# Side-chain chemistry at a nanobody interface with a DUF3253 protein

The site on this DUF3253 domain-containing protein from leotiomyceta posed a mixed chemical problem: a largely helical surface where nonpolar side chains lay among acidic and basic ones. A nanobody had to cover the nonpolar patches without burying unpaired charges. All structures and effects described here were computed, and binding was never measured.

Target: MPLTDPQRPIVLAHTQRLLSTRDYPKTICPSEVARAFSAAELQMLNARSWRDAMEHVREVLWELREEGKVEILQRGEVLGDDVGLGDVRGPIRVRGKKED

Starting nanobody: QVQLQESGGGLVQPGGSLRLSCSASGSISGINIVGWYRQALGKQRELVANIYPEDITLYIDSVKGRFTISRDNAKNMVYLQMNSLKPEDTAVYFCNADVVLSSSTLKAYDYWGQGTQVTVSS

Co-folded model of the target and the binder:
């Protein structure tokens, strides 16, 4: 199911916090965001564990990429704009955009 | 540099009320997640309540209906109204805020207050 209005702010907020732990060009793993959710937050996300919440995290990451706020990488290379959430296979890394 | 300061703790009888305040000082562009955590003697720190962007709130089950988190963004203040207090609510309460320092970045930095003691005892 897509993220609901109450769920999106929770996932986005944790994503922003985790991105702050790394300076460009360093990256985070999406699982670092998912593992940051409290038990109460997991309940709000309808997730039994951080693993169940991973799809929510990925949805926020693709939204942020569409907004031009993050880069998604696979095997050290930035994914092309034509690669959507449903197209990607395997582990990804994420970082914020380089600051001017 | 951002600093968080809690106030409003103290000693109350069971069934009483306290209002905790957390003020944020420093150059702040915005606030992402703000919340209250508590740590009872000999136990791990636990979440009590969070407030997220768009004023989405979340409470742990043991405080639902008794505690209310709110904020005043213009004053950089966050509040925790605690009603119907019980001995098991006794703990040091910490304000935690995830703060945006510049509107030009997607980064929010984590800060903690020093804590305020709440004791519920007859």
């Amino acid at each position: 199911m897509p993220l609901t209005d109450p769920q999106r702010p929770i996932v986005l907020a944790h994503t922003q916090r985790l991105l702050s732990t790394r300076d460009y060009p360093k990256t985070i793993c999406p699982s670092e965001v998912a593992r940051a959710f409290s038990a109460a937050e997991l309940q709000m996300l309808n997730a039994r564990s951080w693993r169940d919440a991973m799809e929510h995290v990925r949805e926020v990451l693709w939204e942020l990429r569409e907004e031009g706020k993050v880069e998604i990488l696979q095997r050290g290379e930035v994914l092309g704009d034509d690669v959507g959430l449903g197209d990607v296979r395997g582990p990804i890394r994420v970082r914020g955009k380089k600051e001017d | 540099q951002v600093q968080l300061q809690e106030s409003g703790g103290g000693l109350v009888q069971p069934g009483g009320s306290l209002r905790l305040s957390c003020s944020a000082s420093g150059s702040i562009s915005g606030i992402n997640i703000v919340g209250w955590y508590r740590q009872a003697l000999g136990k791990q720190r636990e979440l009590v309540a969070n407030i997220y962007p768009e004023d989405i709130t979340l409470y742990i089950d043991s405080v639902k209906g008794r505690f209310t988190i709110s904020r005043d963004n213009a004053k950089n203040m966050v509040y925790l109204q605690m009603n119907s207090l019980k001995p098991e609510d006794t703990a040091v309460y910490f304000c935690n805020a995830d703060v945006v320092l510049s509107s030009s970045t997607l980064k929010a930095y984590d800060y903690w207050g020093q804590g305020t003691q709440v004791t519920v005892s007859s």

Residues are numbered sequentially along each chain, not by an antibody scheme. Each candidate was made from and compared with the reference, the best design so far. Mutations were always in the binder.

## Candidate 1

Y52V, L106V and Y109H were predicted to weaken binding sharply, and no reliable complex emerged. In the reference, Tyr52 (CDR2) lay against target Ile10 and hydrogen-bonded to Glu41, a bond valine cannot make. In CDR3, Leu106 covered target Gln16, Leu19, Leu64 and Lys69, and Tyr109 covered Ser20.

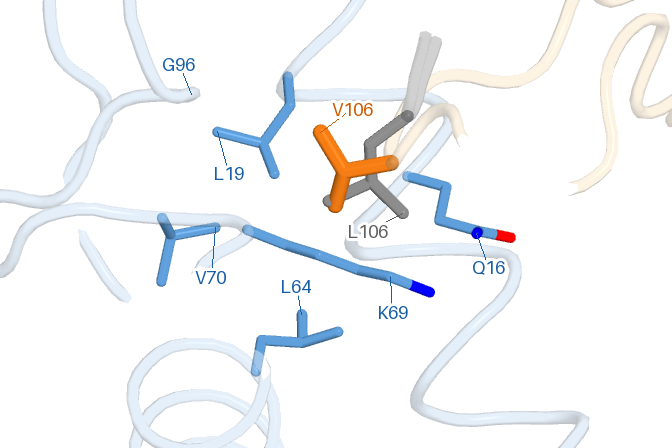
L106V near target Leu19, Leu64 and Lys69, with the old side chain gray, the new one orange and target residues blue. Throughout, dashed lines are the polar contacts of just the one model drawn; a bond that most other predictions lack is treated as absent in the text.

## Candidate 2

Y52V, T105Y and L106V were also predicted to impair binding severely, leaving the pose uncertain. Thr105 had only grazed target Glu99. The mutations shared with candidate 1, Y52V and L106V, were the natural suspects.

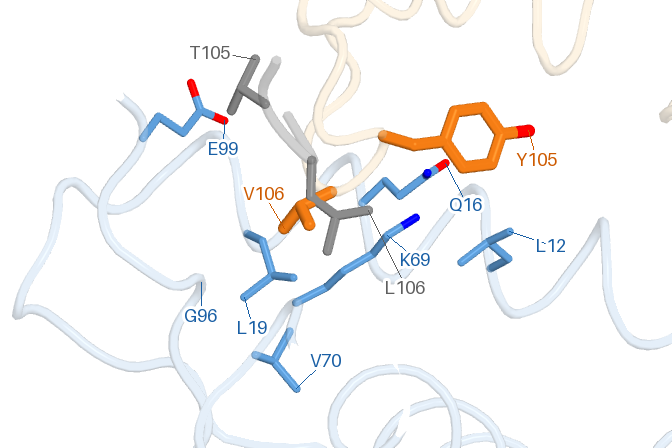
L106V and T105Y near target Leu19, Lys69 and Glu99.

## Candidate 3

N32V and I33M, in CDR1, were predicted to strengthen binding greatly. Val32 traded a hydrogen bond to the backbone of target Ala13 for packing against Ala13 and Gln16, while Met33 retained contact with Ala13 and His14. Nonpolar cover may have suited this helix, even though binder Asp110 lost its salt bridge to target Arg17. Both mutations entered the reference.

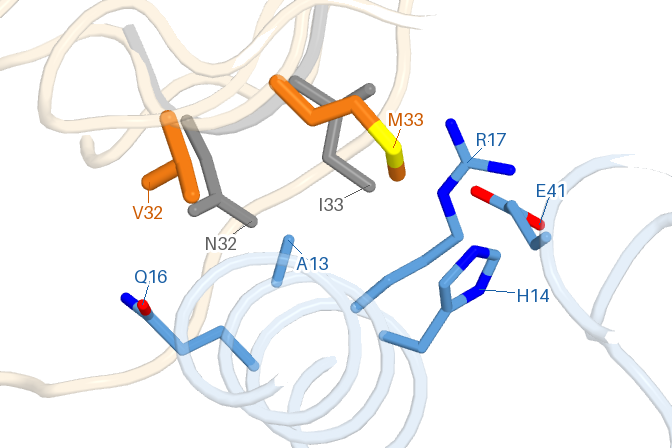
I33M and N32V near target Ala13, His14 and Gln16.

## Candidate 4

N50Y with N96R was predicted to weaken binding drastically and gave no dependable pose. Asn50 had brushed target Glu41, and Asn96 had hydrogen-bonded to target Arg17. Added bulk, or repulsion between the arginines, may have been responsible.

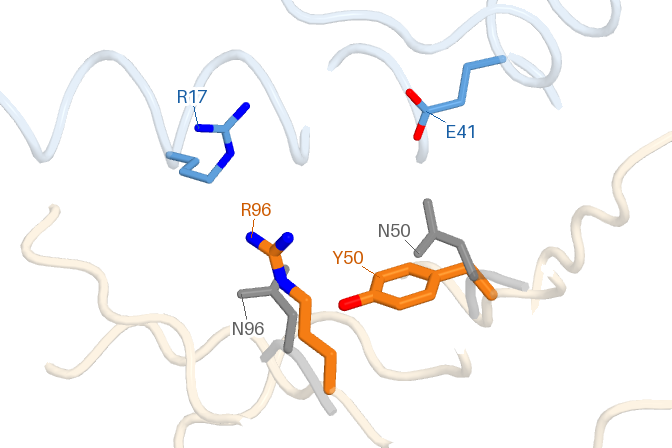
N96R and N50Y near target Arg17 and Glu41.

## Candidate 5

I56M, L58R and L106F were predicted to impair binding heavily. Met56 extended its packing to target Ile10 and Met44, but Arg58 lost contact with Glu41. Phe106 abandoned target Leu19 and a backbone hydrogen bond to Gln16, reaching Leu12 and Thr15 instead. The ring may have displaced CDR3, since the Thr105 bond to target Glu99 and the Lys107 salt bridge to target Asp23 also disappeared.

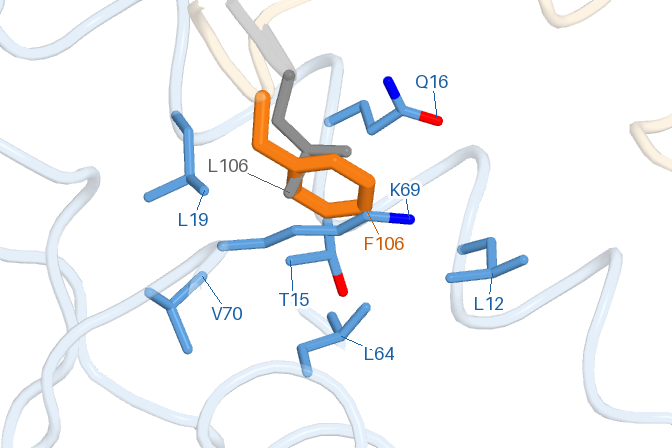
L106F near target Leu12, Thr15, Gln16 and Leu19.

## Candidate 6

L58W, L106K and K107R were predicted to weaken binding markedly, with no credible arrangement found. Leu58 had rested on target Ala40, Glu41 and Met44, and Lys107 had paired with Asp23. Lysine at 106 would bring charge to the target's Leu19–Leu64 patch beside Lys69, one plausible cause.

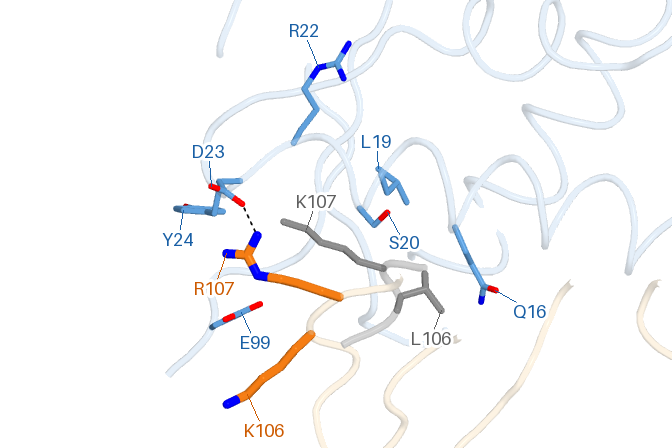
K107R and L106K near target Leu19, Arg22 and Asp23.

## Candidate 7

P53A with Y109N was predicted to leave binding about the same, and the reference stood. Ala53, like proline, only skimmed target Pro9. Asn109 largely withdrew from target Ser20, a loss perhaps offset by the restored salt bridge between binder Asp110 and target Arg17.

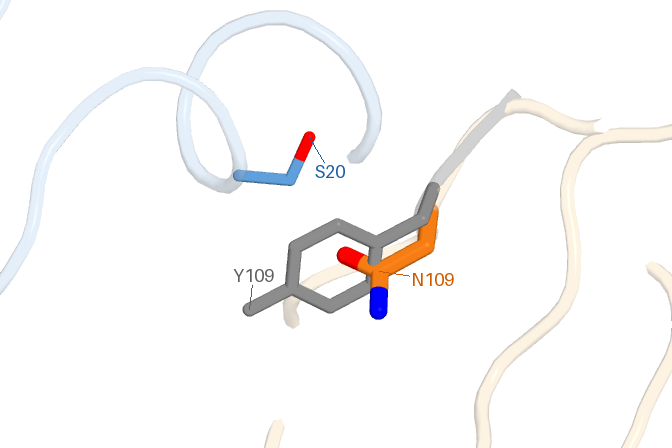
Y109N near target Ser20.

## Candidate 8

N50D, N96D and A108D were predicted to impair binding severely, and the complex could not be placed reliably. Asp50 would face the like-charged target Glu41. Ala108 had sat against target Gln16, its backbone bonded to Gln16 and Ser20, where a carboxylate might fit poorly. Any attraction between Asp96 and target Arg17 apparently did not compensate.

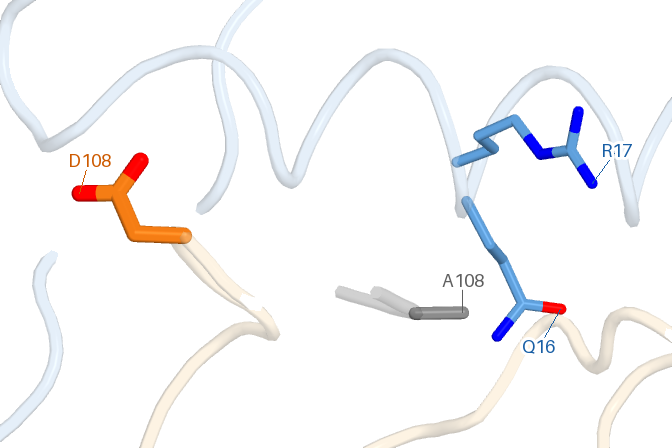
A108D near target Gln16 and Arg17, with the variant overlaid on the earlier design's pose.

## Candidate 9

E54G, S102R and T105S were predicted to improve binding. Arg102 formed a salt bridge with target Glu99 where serine had made no lasting contact, and Ser105 preserved the hydrogen bond to that glutamate. Position 54 stayed clear of the target, while binder Ile56 lost target Pro9. The new charge pair probably contributed, and all three mutations were carried forward.

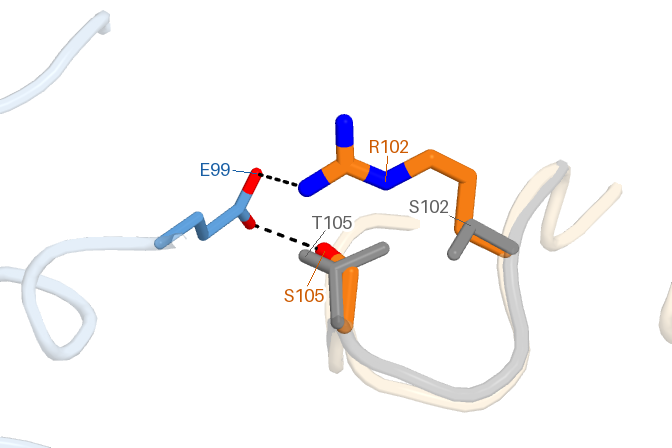
T105S and S102R near target Glu99.

## Candidate 10

I56R, L58M and Y109S were predicted to weaken binding greatly, yielding no trustworthy pose. Ile56 had packed on target Pro6, Leu58 around Ala40 and Met44, and Tyr109 on Ser20. A charge beside the proline may have been unfavorable, but no mutation could be singled out.

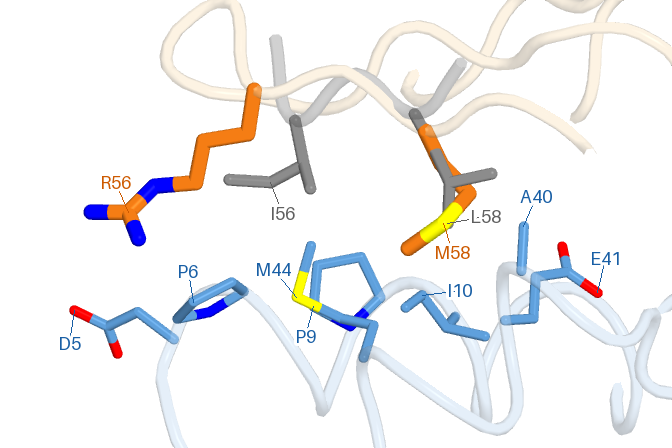
L58M and I56R near target Pro6, Ala40 and Met44.

## Candidate 11

N50T, T57I and L106T were predicted to impair binding substantially. Thr50 lost the hydrogen bond that asparagine now made to target Glu41, and Ile57 made no stable contact. Thr106 only grazed the patch around target Leu19, which presumably suited a less polar group. Binder Arg102 also lost its salt bridge.

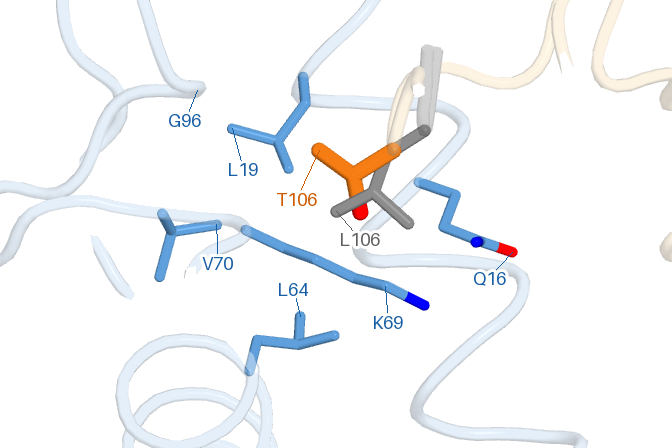
L106T near target Gln16, Leu19 and Lys69.

## Candidate 12

L58R with D110T was predicted to have little net effect and was not retained. Arg58 kept target Ala40 and Met44 but not Glu41, while Thr110 hydrogen-bonded to target Arg17. That bond may have balanced losses elsewhere, including the salt bridge from binder Arg102.

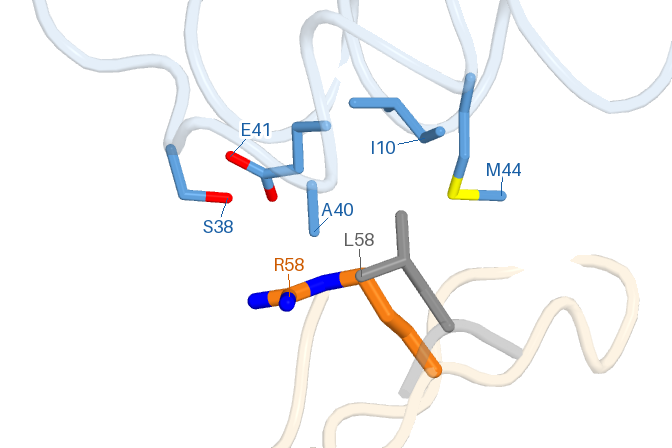
L58R near target Ala40, Glu41 and Met44.

## Candidate 13

I56F and R102H were predicted to weaken binding. Phe56 spread from target Pro6 onto Asp5 and Pro9, but the shorter, mostly neutral His102 no longer engaged Glu99. Broader packing seemingly failed to make up for the charge pair.

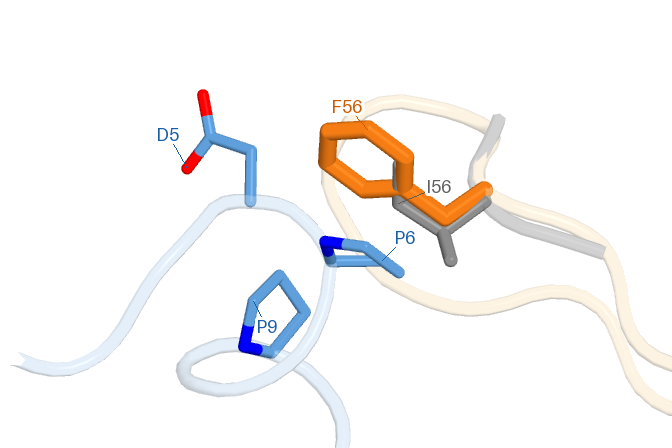
I56F near target Asp5, Pro6 and Pro9.

## Candidate 14

S105T with Y109V was predicted to impair binding. Thr105 still hydrogen-bonded to target Glu99, whereas Val109 nearly lost Ser20. Y109N had shed the same packing in candidate 7 without a net cost, so the contacts did not fully explain this result.

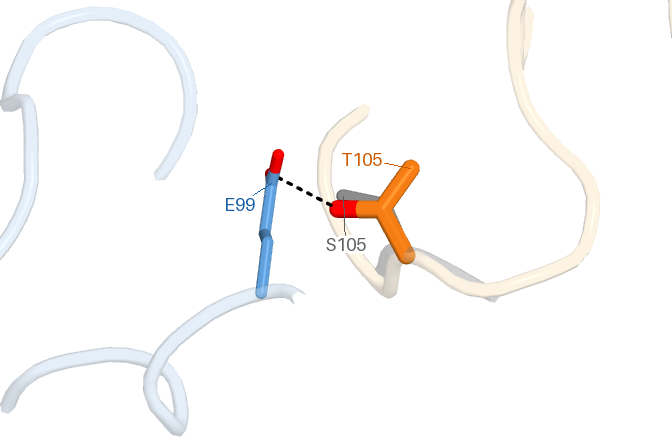
S105T near target Glu99.

## Candidate 15

P53S and L106V were predicted to leave binding essentially unchanged, so the reference remained. Ser53 stayed marginal to target Pro9. Val106 preserved leucine's backbone bond to target Gln16 and its packing on Leu19, Leu64 and Lys69, and added Val70. This tolerance pointed toward Y52V in candidates 1 and 2, although the background differed.

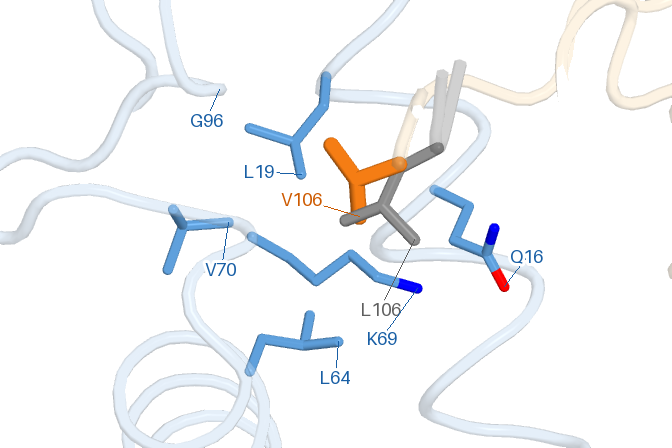
L106V near target Leu19, Leu64, Lys69 and Val70.

## Candidate 16

D98F and S105T, both in CDR3, were predicted to weaken binding sharply. Phe98 replaced a salt bridge to target Arg17 with packing on Ala13 and Arg17, and Thr105 lost the hydrogen bond to Glu99. The ring may have crowded its neighbors: binder Val32 left target Ala13 and Gln16, and binder Asn96 released Arg17.

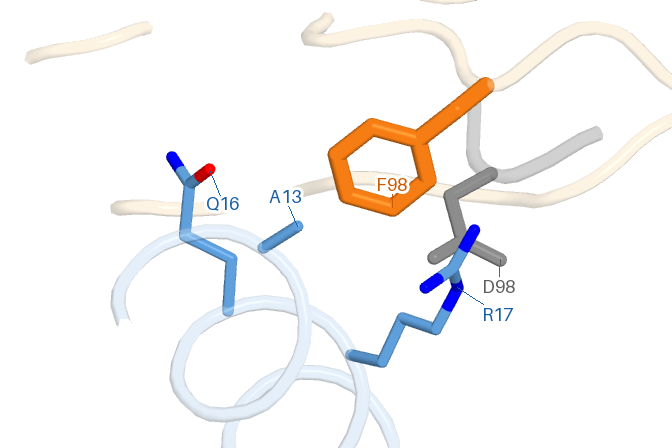
D98F near target Ala13, Gln16 and Arg17.

## Candidate 17

M33I, I56V and R102S were predicted to impair binding greatly. Ile33 and Val56 still touched target Ala13 and Pro6, respectively, but Ser102 made no lasting contact with Glu99. The missing salt bridge may have contributed, though the contacts did not account for so large an effect.

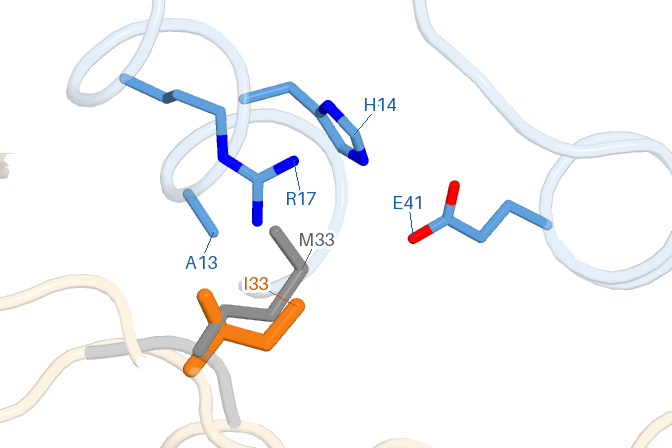
M33I near target Ala13, His14 and Arg17.

## Candidate 18

N50Q with Y52I was predicted to weaken binding severely. Both hydrogen bonds to target Glu41 vanished. Tyrosine had also covered target Pro9, Ile10 and Ala13, whereas Ile52 reached only Ile10. This corner appeared to need both the ring and well-placed hydrogen-bond donors.

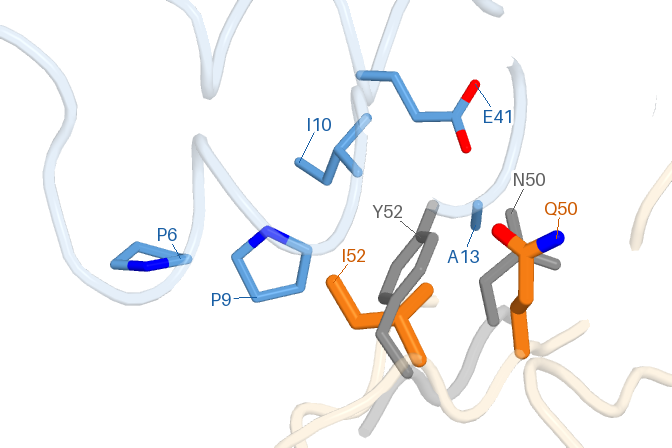
Y52I and N50Q near target Pro9, Ile10, Ala13 and Glu41.

## Candidate 19

D98A, S104G and L106V were predicted to strengthen binding. Ala98 gave up the salt bridge to target Arg17 but still packed against it, now joined by binder Met33, while binder Asp110 paired with its charge. Gly104 grazed target Lys69, and Val106 again added Val70. Binder Asn96 lost its bond to Arg17, and Val32 its contact with target Gln16. Since L106V had been part of a neutral pair, D98A or S104G plausibly supplied the gain. All three were kept.

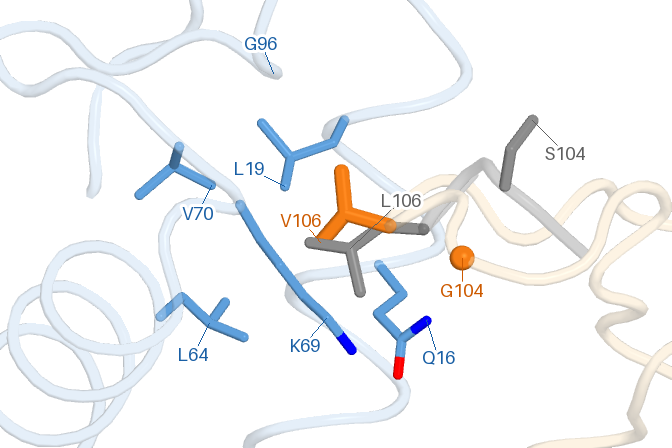
L106V and S104G near target Leu19, Lys69 and Val70.

## What the predictions favor

Candidate 19 was the best design overall, with a confidently modelled interface and far stronger predicted binding than the start. It carried N32V, I33M, E54G, D98A, S102R, S104G, T105S and L106V.

Final nanobody: QVQLQESGGGLVQPGGSLRLSCSASGSISGIVMVGWYRQALGKQRELVANIYPGDITLYIDSVKGRFTISRDNAKNMVYLQMNSLKPEDTAVYFCNAAVVLRSGSVKAYDYWGQGTQVTVSS

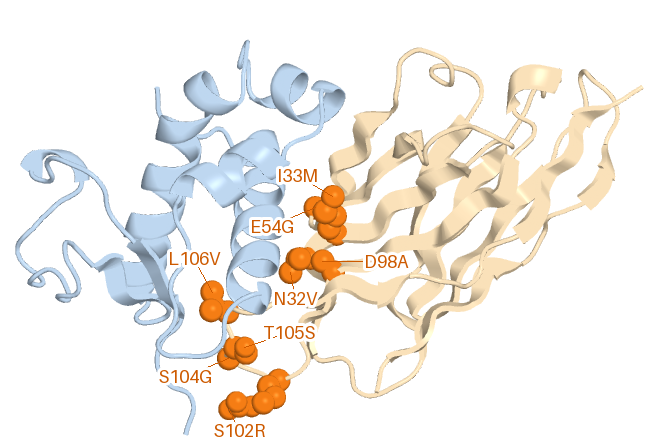
The final complex, with the target pale blue, the binder pale orange and side chains differing from the start as orange spheres.

The predictions favored nonpolar cover of target Ala13 by binder Val32 and Met33. In CDR2 they favored Tyr52 across target Pro9, Ile10 and Ala13, with Tyr52 and Asn50 both bonding to Glu41, flanked by aliphatic Ile56 and Leu58.

In CDR3, the preference was for valine or leucine at 106 against target Leu19 and Leu64, with Lys107, Ala108 and Tyr109 lying along target Gln16 to Arg22. Target Glu99 was best served by binder Arg102 and a hydroxyl at 105. Target Arg17 accepted a small residue at binder position 98, with Asp110 providing the countercharge.

The changes to avoid, all seen only in combinations, were loss of Asn50, Tyr52 or Arg102, an aromatic, polar or charged residue at 106, bulk at 98, and charge at 56, 96 or 108.